The target is an RHS repeat domain-containing protein from Pectobacterium, possibly a single domain of it: NRWQWWLDADGRVIRERDMAGTETHYGYDEDGHGITVRNGEGETRHFLYDGRGLLIKETAPDDTLHYRYDAAGRLTEV

The starting binder is a nanobody (VHH): DVQLQASGGGSVQAGGSLRLSCVASQNIRRFPILGWYRQVPGSQRERVALIIGREIEYAGSVEGRFTISRDNAKNSIYLQMNNLKPEDSAVYYCRAMGRRQYWGQGTQVTVSS

The two are predicted to dock like this:
Amino acid sequence: NRWQWWLDADGRVIRERDMAGTETHYGYDEDGHGITVRNGEGETRHFLYDGRGLLIKETAPDDTLHYRYDAAGRLTEV
Amino acid sequence: DVQLQASGGGSVQAGGSLRLSCVASQNIRRFPILGWYRQVPGSQRERVALIIGREIEYAGSVEGRFTISRDNAKNSIYLQMNNLKPEDSAVYYCRAMGRRQYWGQGTQVTVSS
């Protein structure tokens, strides 16, 4: 095998396969604020970003984390 | 755009340790996927370690010896490499990926027997 990656029409990575054949899949929300990652074991995580591009929420099957920031972009709450 | 600067490579005897650093020009909380890859001449680049949100994955060949970490305040990701072997010799590249992907320029690691 060889390391490979596939792009969508906008040039974003939607799939990659490492040299062991393990694949990671990436999804992107239409509005551009959400990213989904499915790992090689089939587990999916969701990431949500605010308008500044900062991570505000991470969701896994068993867990959800929220992140808050001040006006300067500094993390104030996890 | 995002710049990544990798450093910390060098020459070391087998059994030794090195710590790689990668400094981003922007807040690394922007990227759900952070990682280190490596490449020897004539081969494809291979995955070494990934951070996916709070999850960490390692290539089997480095598990137990290498540790990836991050310091959000310094916009940095690290790769601590212990018990180095000649097979670990490569150029190591950091990667940050979200809506776009970005690569560092690479740092050479050379392990002598």
């Amino acid at each position: 095998n060889r390391w490979q990656w596939w792009l969508d029409a906008d040039g974003r990575v939607i799939r990659e396969r490492d040299m062991a054949g393990t694949e990671t899949h990436y999804g992107y929300d239409e509005d551009g604020h959400g990213i989904t990652v499915r790992n090689g074991e089939g587990e999916t995580r969701h990431f949500l970003y605010d308008g500044r591009g900062l991570l505000i929420k991470e969701t896994a099957p068993d867990d959800t984390l929220h992140y808050r920031y001040d006006a300067a972009g500094r993390l104030t709450e996890v | 755009d995002v710049q990544l600067q990798a450093s910390g490579g060098g020459s070391v005897q087998a059994g030794g340790s090195l710590r790689l650093s990668c400094v981003a020009s922007q807040n690394i909380r922007r990227f759900p996927i952070l990682g280190w890859y490596r490449q020897v001449p004539g081969s494809q680049r291979e995955r070494v370690a990934l951070i996916i949100g709070r999850e960490i994955e390692y290539a089997g060949s480095v598990e137990g010896r290498f540790t990836i970490s991050r310091d959000n305040a310094k916009n940095s990701i690290y790769l601590q490499m212990n018990n180095l072997k000649p097979e670990d010799s490569a150029v190591y590249y950091c990667r940050a990926m979200g809506r776009r992907q970005y690569w560092g320029q690479g740092t050479q690691v050379t392990v002598s027997s």

The site is a stretch of target strands and their connecting loops, where aromatic and aliphatic side chains lie among charged ones. Residues are numbered sequentially along each chain, not by an antibody scheme. All structures and binding outcomes here are computed, not measured. Each variant mutates the binder and is compared with the parent sequence, the best design up to that point.

## Positions 53 and 99

Q: Does Gly53 to Lys with Arg99 to Asp hurt or help binding?

A: It is predicted to hurt. In the parent, CDR2's Gly53 grazes target Phe47 and Glu58, while CDR3's Arg99 hydrogen-bonds to the backbone of target Gly32. The variant has no reliable pose. Lysine may crowd the interface, or aspartate may be repelled by acidic residues near Gly32.

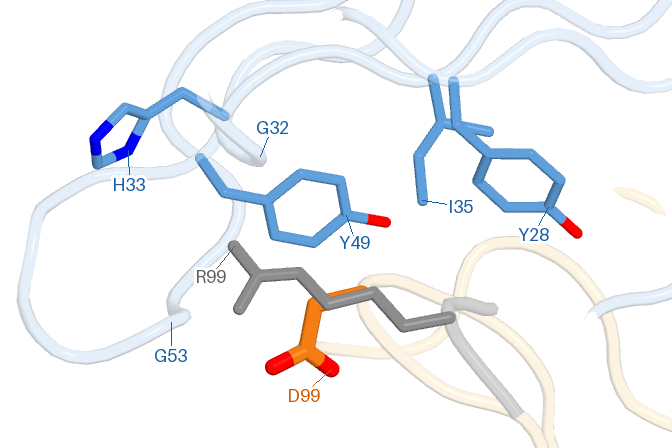
Arg99 to Asp near target Tyr28, Gly32 and His33, with the old side chain gray, the new one orange and target residues blue. These views use one predicted model apiece and draw its polar contacts as dashes; the text counts only contacts that most of the models share.

## Positions 95 and 99

Q: Could Arg95 to His with Arg99 to Glu boost affinity?

A: No, it is expected to reduce it. The parent's Arg95, in CDR3, forms a salt bridge with target Glu16, which a short, mostly neutral histidine is unlikely to keep. Glutamate also reverses the charge at 99. With no dependable pose, neither mutation can be singled out.

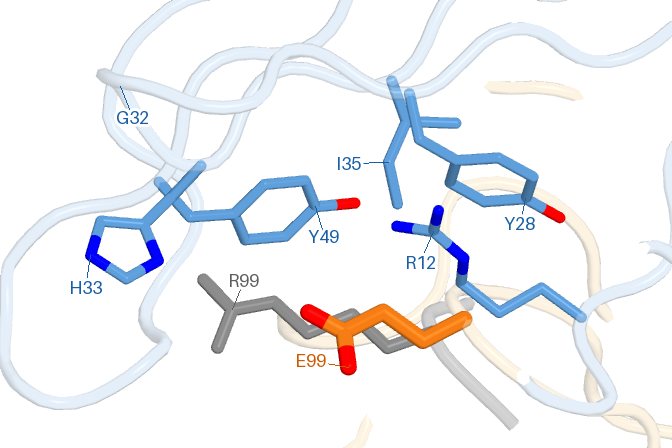
Arg99 to Glu near target Arg12, Gly32 and His33.

## Position 32

Q: What is the expected affinity change for Pro32 to Met?

A: None to speak of. This CDR1 proline rests against target Ile35, Phe47 and Tyr49. The longer methionine also reaches Tyr26 and Val37, and meets Tyr49 through a backbone hydrogen bond instead. Binder Ile33 and Ile52 both lose Val37, so the packing seems merely redistributed.

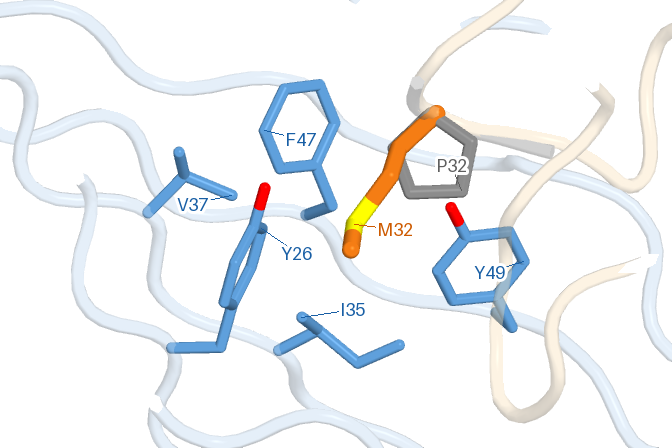
Pro32 to Met among target Tyr26, Ile35, Val37, Phe47 and Tyr49.

## Positions 33 and 53

Q: Would Ile33 to Leu with Gly53 to Phe disrupt binding?

A: Yes, binding is predicted to suffer. The parent's Ile33, in CDR1, sits against target Tyr26 and Val37. Leucine branches differently, and phenylalanine puts a ring where there was no side chain. Either could spoil the fit, but the pose is too uncertain to tell.

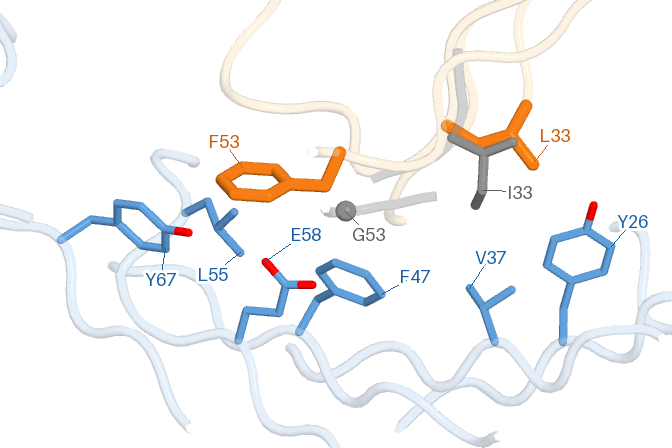
Ile33 to Leu and Gly53 to Phe near target Tyr26, Val37, Phe47 and Glu58.

## Lysine at 95

Q: Should I worry that Arg95 to Lys might wreck binding?

A: No, predicted binding holds steady. Lysine keeps the positive charge and the salt bridge to target Glu16. The binder's framework picks up contacts with target Trp3 and Glu16, to no clear benefit.

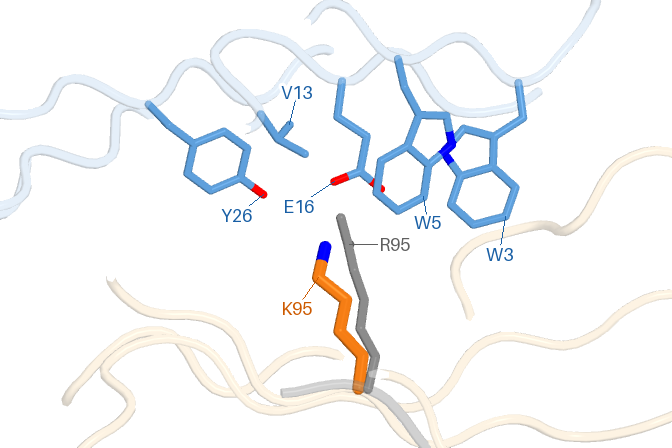
Arg95 to Lys near target Trp5 and Glu16.

## Glutamine at 95

Q: Does Arg95 to Gln hurt or help?

A: Neither, in the prediction. Neutral glutamine gives up the salt bridge and finds no lasting contact. However, binder Arg47 switches from target Asp18 to Glu16, which may compensate.

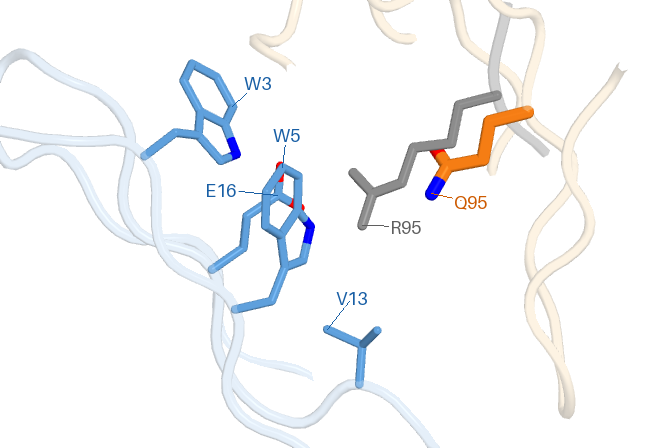
Arg95 to Gln near target Trp5, Val13 and Glu16.

## Position 53

Q: Could Gly53 to Tyr strengthen binding?

A: No, it is predicted to weaken it, and no credible pose emerges. Because this mutation stands alone, it suggests that a ring cannot fit beside target Phe47 and Glu58, or that CDR2 needs glycine's backbone freedom.

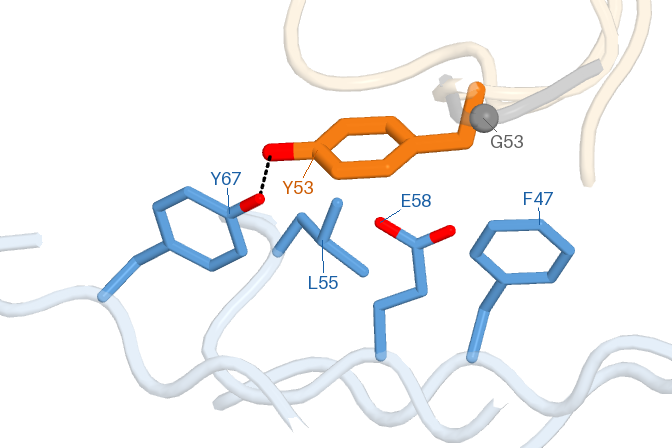
Gly53 to Tyr near target Phe47 and Glu58.

## Positions 52 and 99

Q: What affinity change is expected from Ile52 to Leu with Arg99 to Ser?

A: Little or none. In CDR2, leucine keeps isoleucine's hydrophobic contacts with target Val37 and Phe47 and adds Arg45. Serine leaves target Gly32 and touches Arg12, so the old hydrogen bond appears dispensable here.

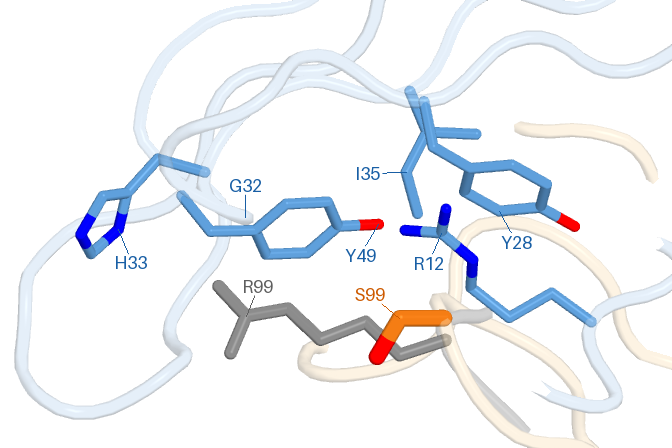
Arg99 to Ser near target Arg12 and Gly32.

## Position 29

Q: Would Arg29 to Tyr disrupt binding?

A: No, it is predicted to enhance it. Both residues lie against target Tyr67, Tyr69 and Leu75, but an uncharged ring plausibly suits this hydrophobic patch better. Tyr29 also forms a backbone-to-backbone hydrogen bond with target Leu55, and its CDR1 neighbor Asn27 bonds to the backbone of target Gly73. Tyr29 is carried forward.

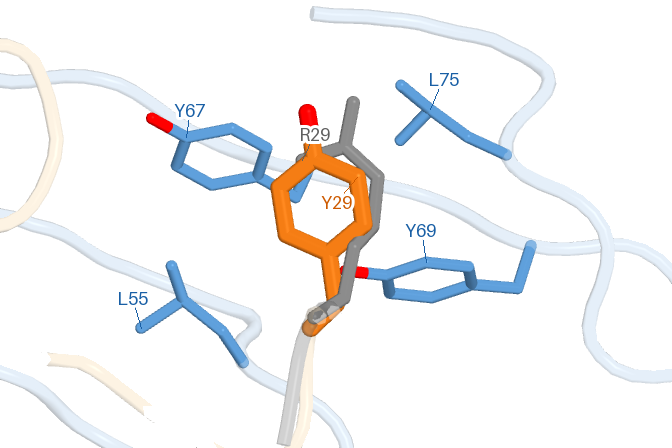
Arg29 to Tyr beside target Leu55, Tyr67, Tyr69 and Leu75.

## Position 54

Q: Is Arg54 to Gln a cause for worry?

A: No, computed binding is about level. At this CDR2 position, glutamine preserves the backbone hydrogen bond to target Glu58 and the packing against Glu58 and Leu65, and adds a hydrogen bond to Tyr67. Reach may matter more here than charge.

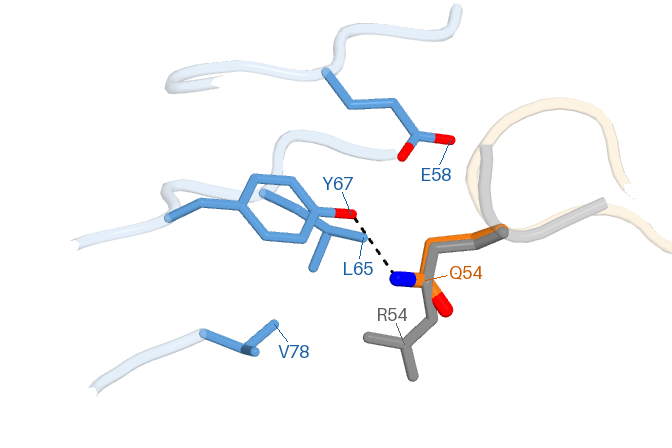
Arg54 to Gln near target Glu58, Leu65 and Tyr67.

## Positions 29 and 54

Q: Does Tyr29 to Pro with Arg54 to Asn hurt or help?

A: The prediction is that it hurts. Proline, which has no backbone NH, loses the hydrogen bond with target Leu55 and the contact with Tyr67. The short asparagine keeps its backbone bond to target Glu58 but stops packing against it. Either loss could contribute.

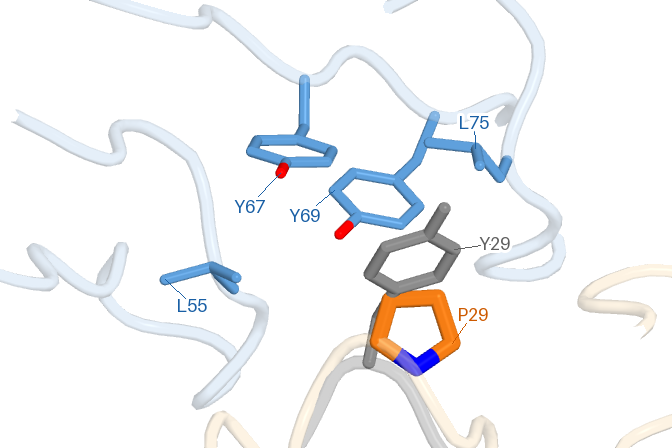
Tyr29 to Pro beside target Leu55, Tyr67, Tyr69 and Leu75.

## Positions 33 and 95

Q: Could Ile33 to Leu with Arg95 to Lys boost affinity?

A: No, predicted affinity falls. Leucine holds target Tyr26 but loses Val37, and binder Tyr29 slips off target Tyr67. Lysine keeps the Glu16 salt bridge and touches target Trp5. Since Lys95 alone was neutral in the earlier parent, suspicion falls on Leu33, though it is not tested alone.

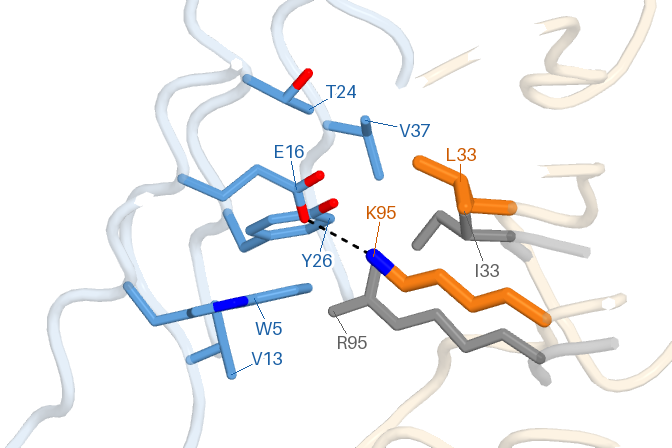
Ile33 to Leu and Arg95 to Lys near target Trp5, Glu16, Tyr26 and Val37.

## Position 53 with Tyr29 present

Q: What is the expected affinity change for Gly53 to Tyr in the current parent?

A: A decrease. Glycine still only brushes target Phe47 and Glu58, and tyrosine again leaves the pose unresolved. A residue with little contact is not necessarily free to grow.

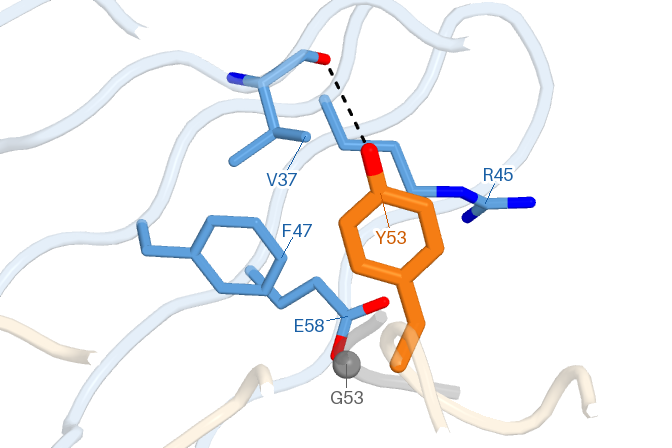
Gly53 to Tyr near target Arg45, Phe47 and Glu58.

## Position 99

Q: Would Arg99 to Leu disrupt binding?

A: No, predicted binding looks undisturbed. Leucine trades the hydrogen bond to target Gly32 for nonpolar contact with Tyr49. Elsewhere, binder Arg30 gains contacts while Tyr29 loses its backbone bond with target Leu55, and the changes appear to cancel.

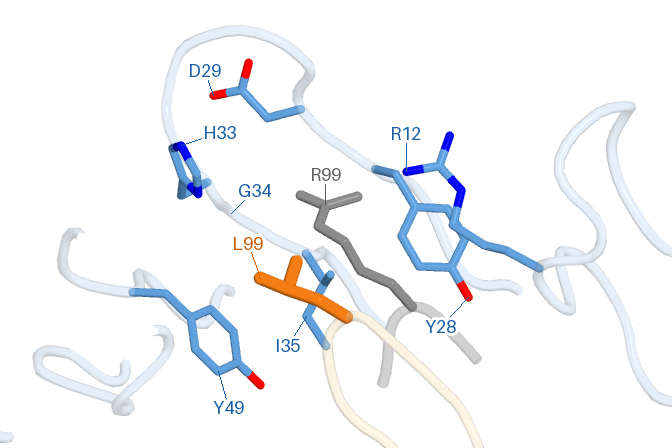
Arg99 to Leu near target Tyr28, Ile35 and Tyr49.

## Position 55

Q: Should I worry about Glu55 to Thr?

A: No, it is predicted to improve binding. In CDR2, threonine still lies against target Arg45 but gives up glutamate's salt bridge to it, so the contacts do not explain the gain. One possibility is relief of repulsion from target Glu43, which was close to Glu55 in the starting design. Thr55 joins the parent sequence.

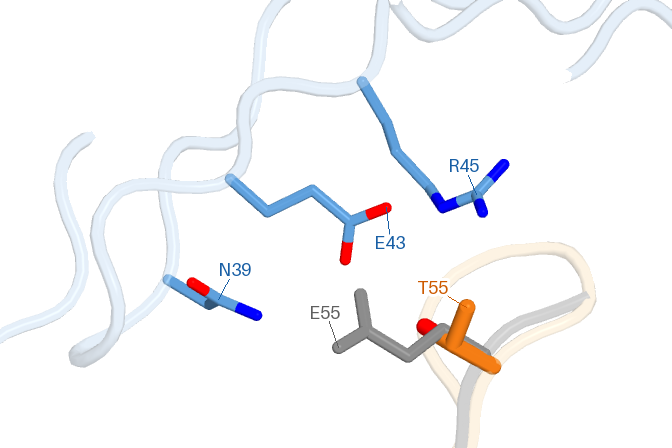
Glu55 to Thr near target Asn39, Glu43 and Arg45.

## Leucine at 29

Q: Does Tyr29 to Leu hurt or help?

A: Neither, as computed. Leucine covers the same target Tyr67, Tyr69 and Leu75, without the backbone bond to Leu55. This suggests that hydrophobic bulk matters more than the ring or that bond. Tyr29 stays.

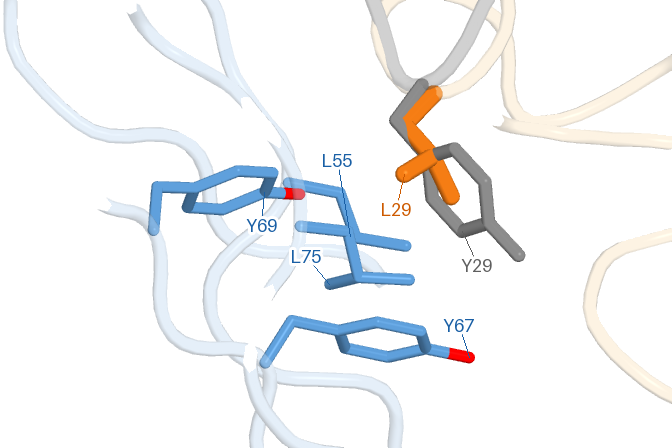
Tyr29 to Leu beside target Leu55, Tyr67, Tyr69 and Leu75.

## Positions 97 and 100

Q: Could Met97 to Pro with Arg100 to Leu boost affinity?

A: Yes, an increase is predicted. Proline keeps methionine's contact with target Tyr26, drops Val13 and may stiffen CDR3. Arg100 had no steady partner, whereas leucine settles against target Trp5, Leu7 and Val13. Binder Ile33 also gains target Gly34 and Phe47. The new hydrophobic packing is a plausible cause, but the two mutations share the credit and both are kept.

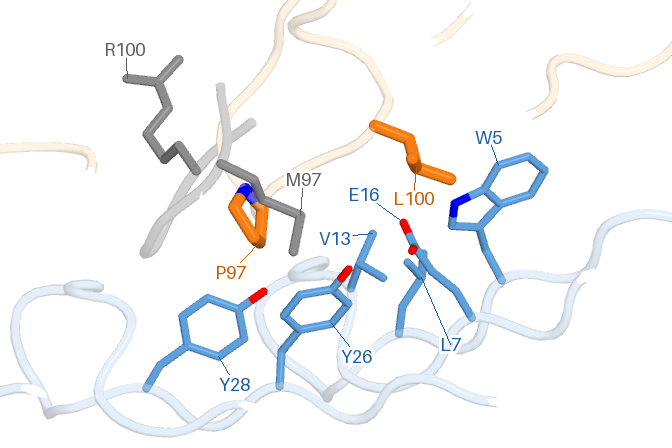
Met97 to Pro and Arg100 to Leu near target Trp5, Leu7, Val13 and Tyr26.

## Positions 27 and 98

Q: What affinity change is expected from Asn27 to Tyr with Gly98 to His?

A: A large decrease. Asn27 touches target Leu54 and hydrogen-bonds to the Gly73 backbone, whereas tyrosine only skims Arg74. Gly98, in CDR3, pairs backbone to backbone with target Val13, but histidine lies against Tyr28 and Ile35 instead. Binder Tyr29 also loses target Leu55 and Tyr67. The added bulk seems to shift the binder, though neither mutation is isolated.

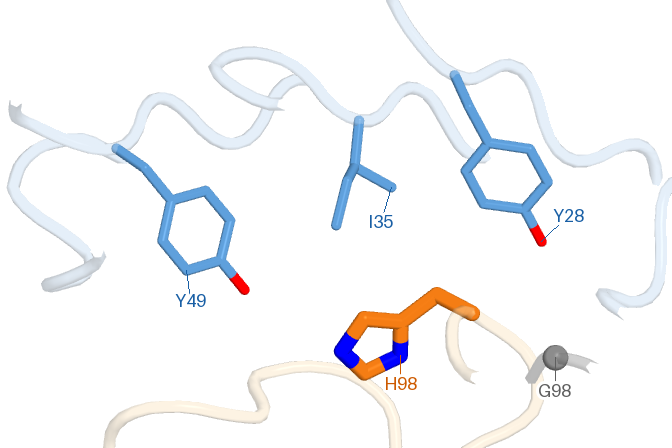
Gly98 to His near target Tyr28, Ile35 and Tyr49, with the old binder laid onto the new pose.

## What this target wants

The best design carries Arg29 to Tyr, Glu55 to Thr, Met97 to Pro and Arg100 to Leu. It is predicted to bind far better than the starting nanobody, with a confidently modelled interface.

Its sequence is: DVQLQASGGGSVQAGGSLRLSCVASQNIYRFPILGWYRQVPGSQRERVALIIGRTIEYAGSVEGRFTISRDNAKNSIYLQMNNLKPEDSAVYYCRAPGRLQYWGQGTQVTVSS

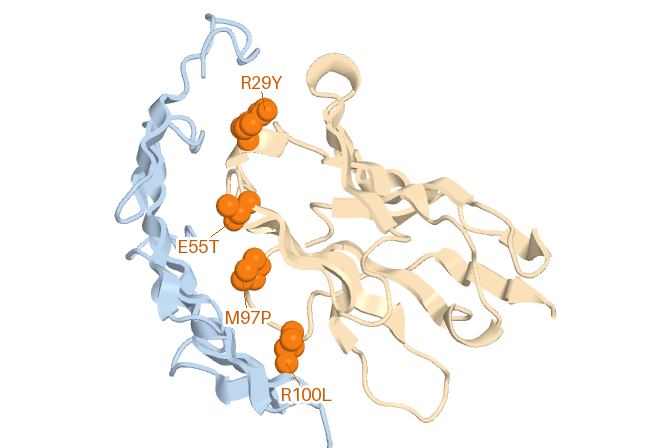
The whole final complex, with the target pale blue, the binder pale orange and side chains that differ from the start as orange spheres.

The predictions favor hydrophobic coverage of three target patches. Tyrosine or leucine at binder position 29 suits Tyr67, Tyr69 and Leu75. Binder Pro32, Ile33 and Ile52 cover the middle, around target Val37 and Phe47. Binder Leu100 meets target Trp5, Leu7 and Val13, with its partner mutation Pro97 against Tyr26.

Polar contacts complete the modelled interface: binder Asn27 with target Gly73, Gly98 with target Val13, arginine or glutamine at 54 with target Glu58, and framework Tyr37 and Arg47 with target Glu16. Threonine is preferred to glutamate at 55, while 95 accepts lysine or glutamine and 99 accepts leucine.

The predictions argue most clearly against replacing Gly53 with a large residue. They also counsel caution with Leu33, Pro29, Asn54, His95, acidic residues at 99 and, above all, Tyr27 with His98, although each of these appears only in paired mutations.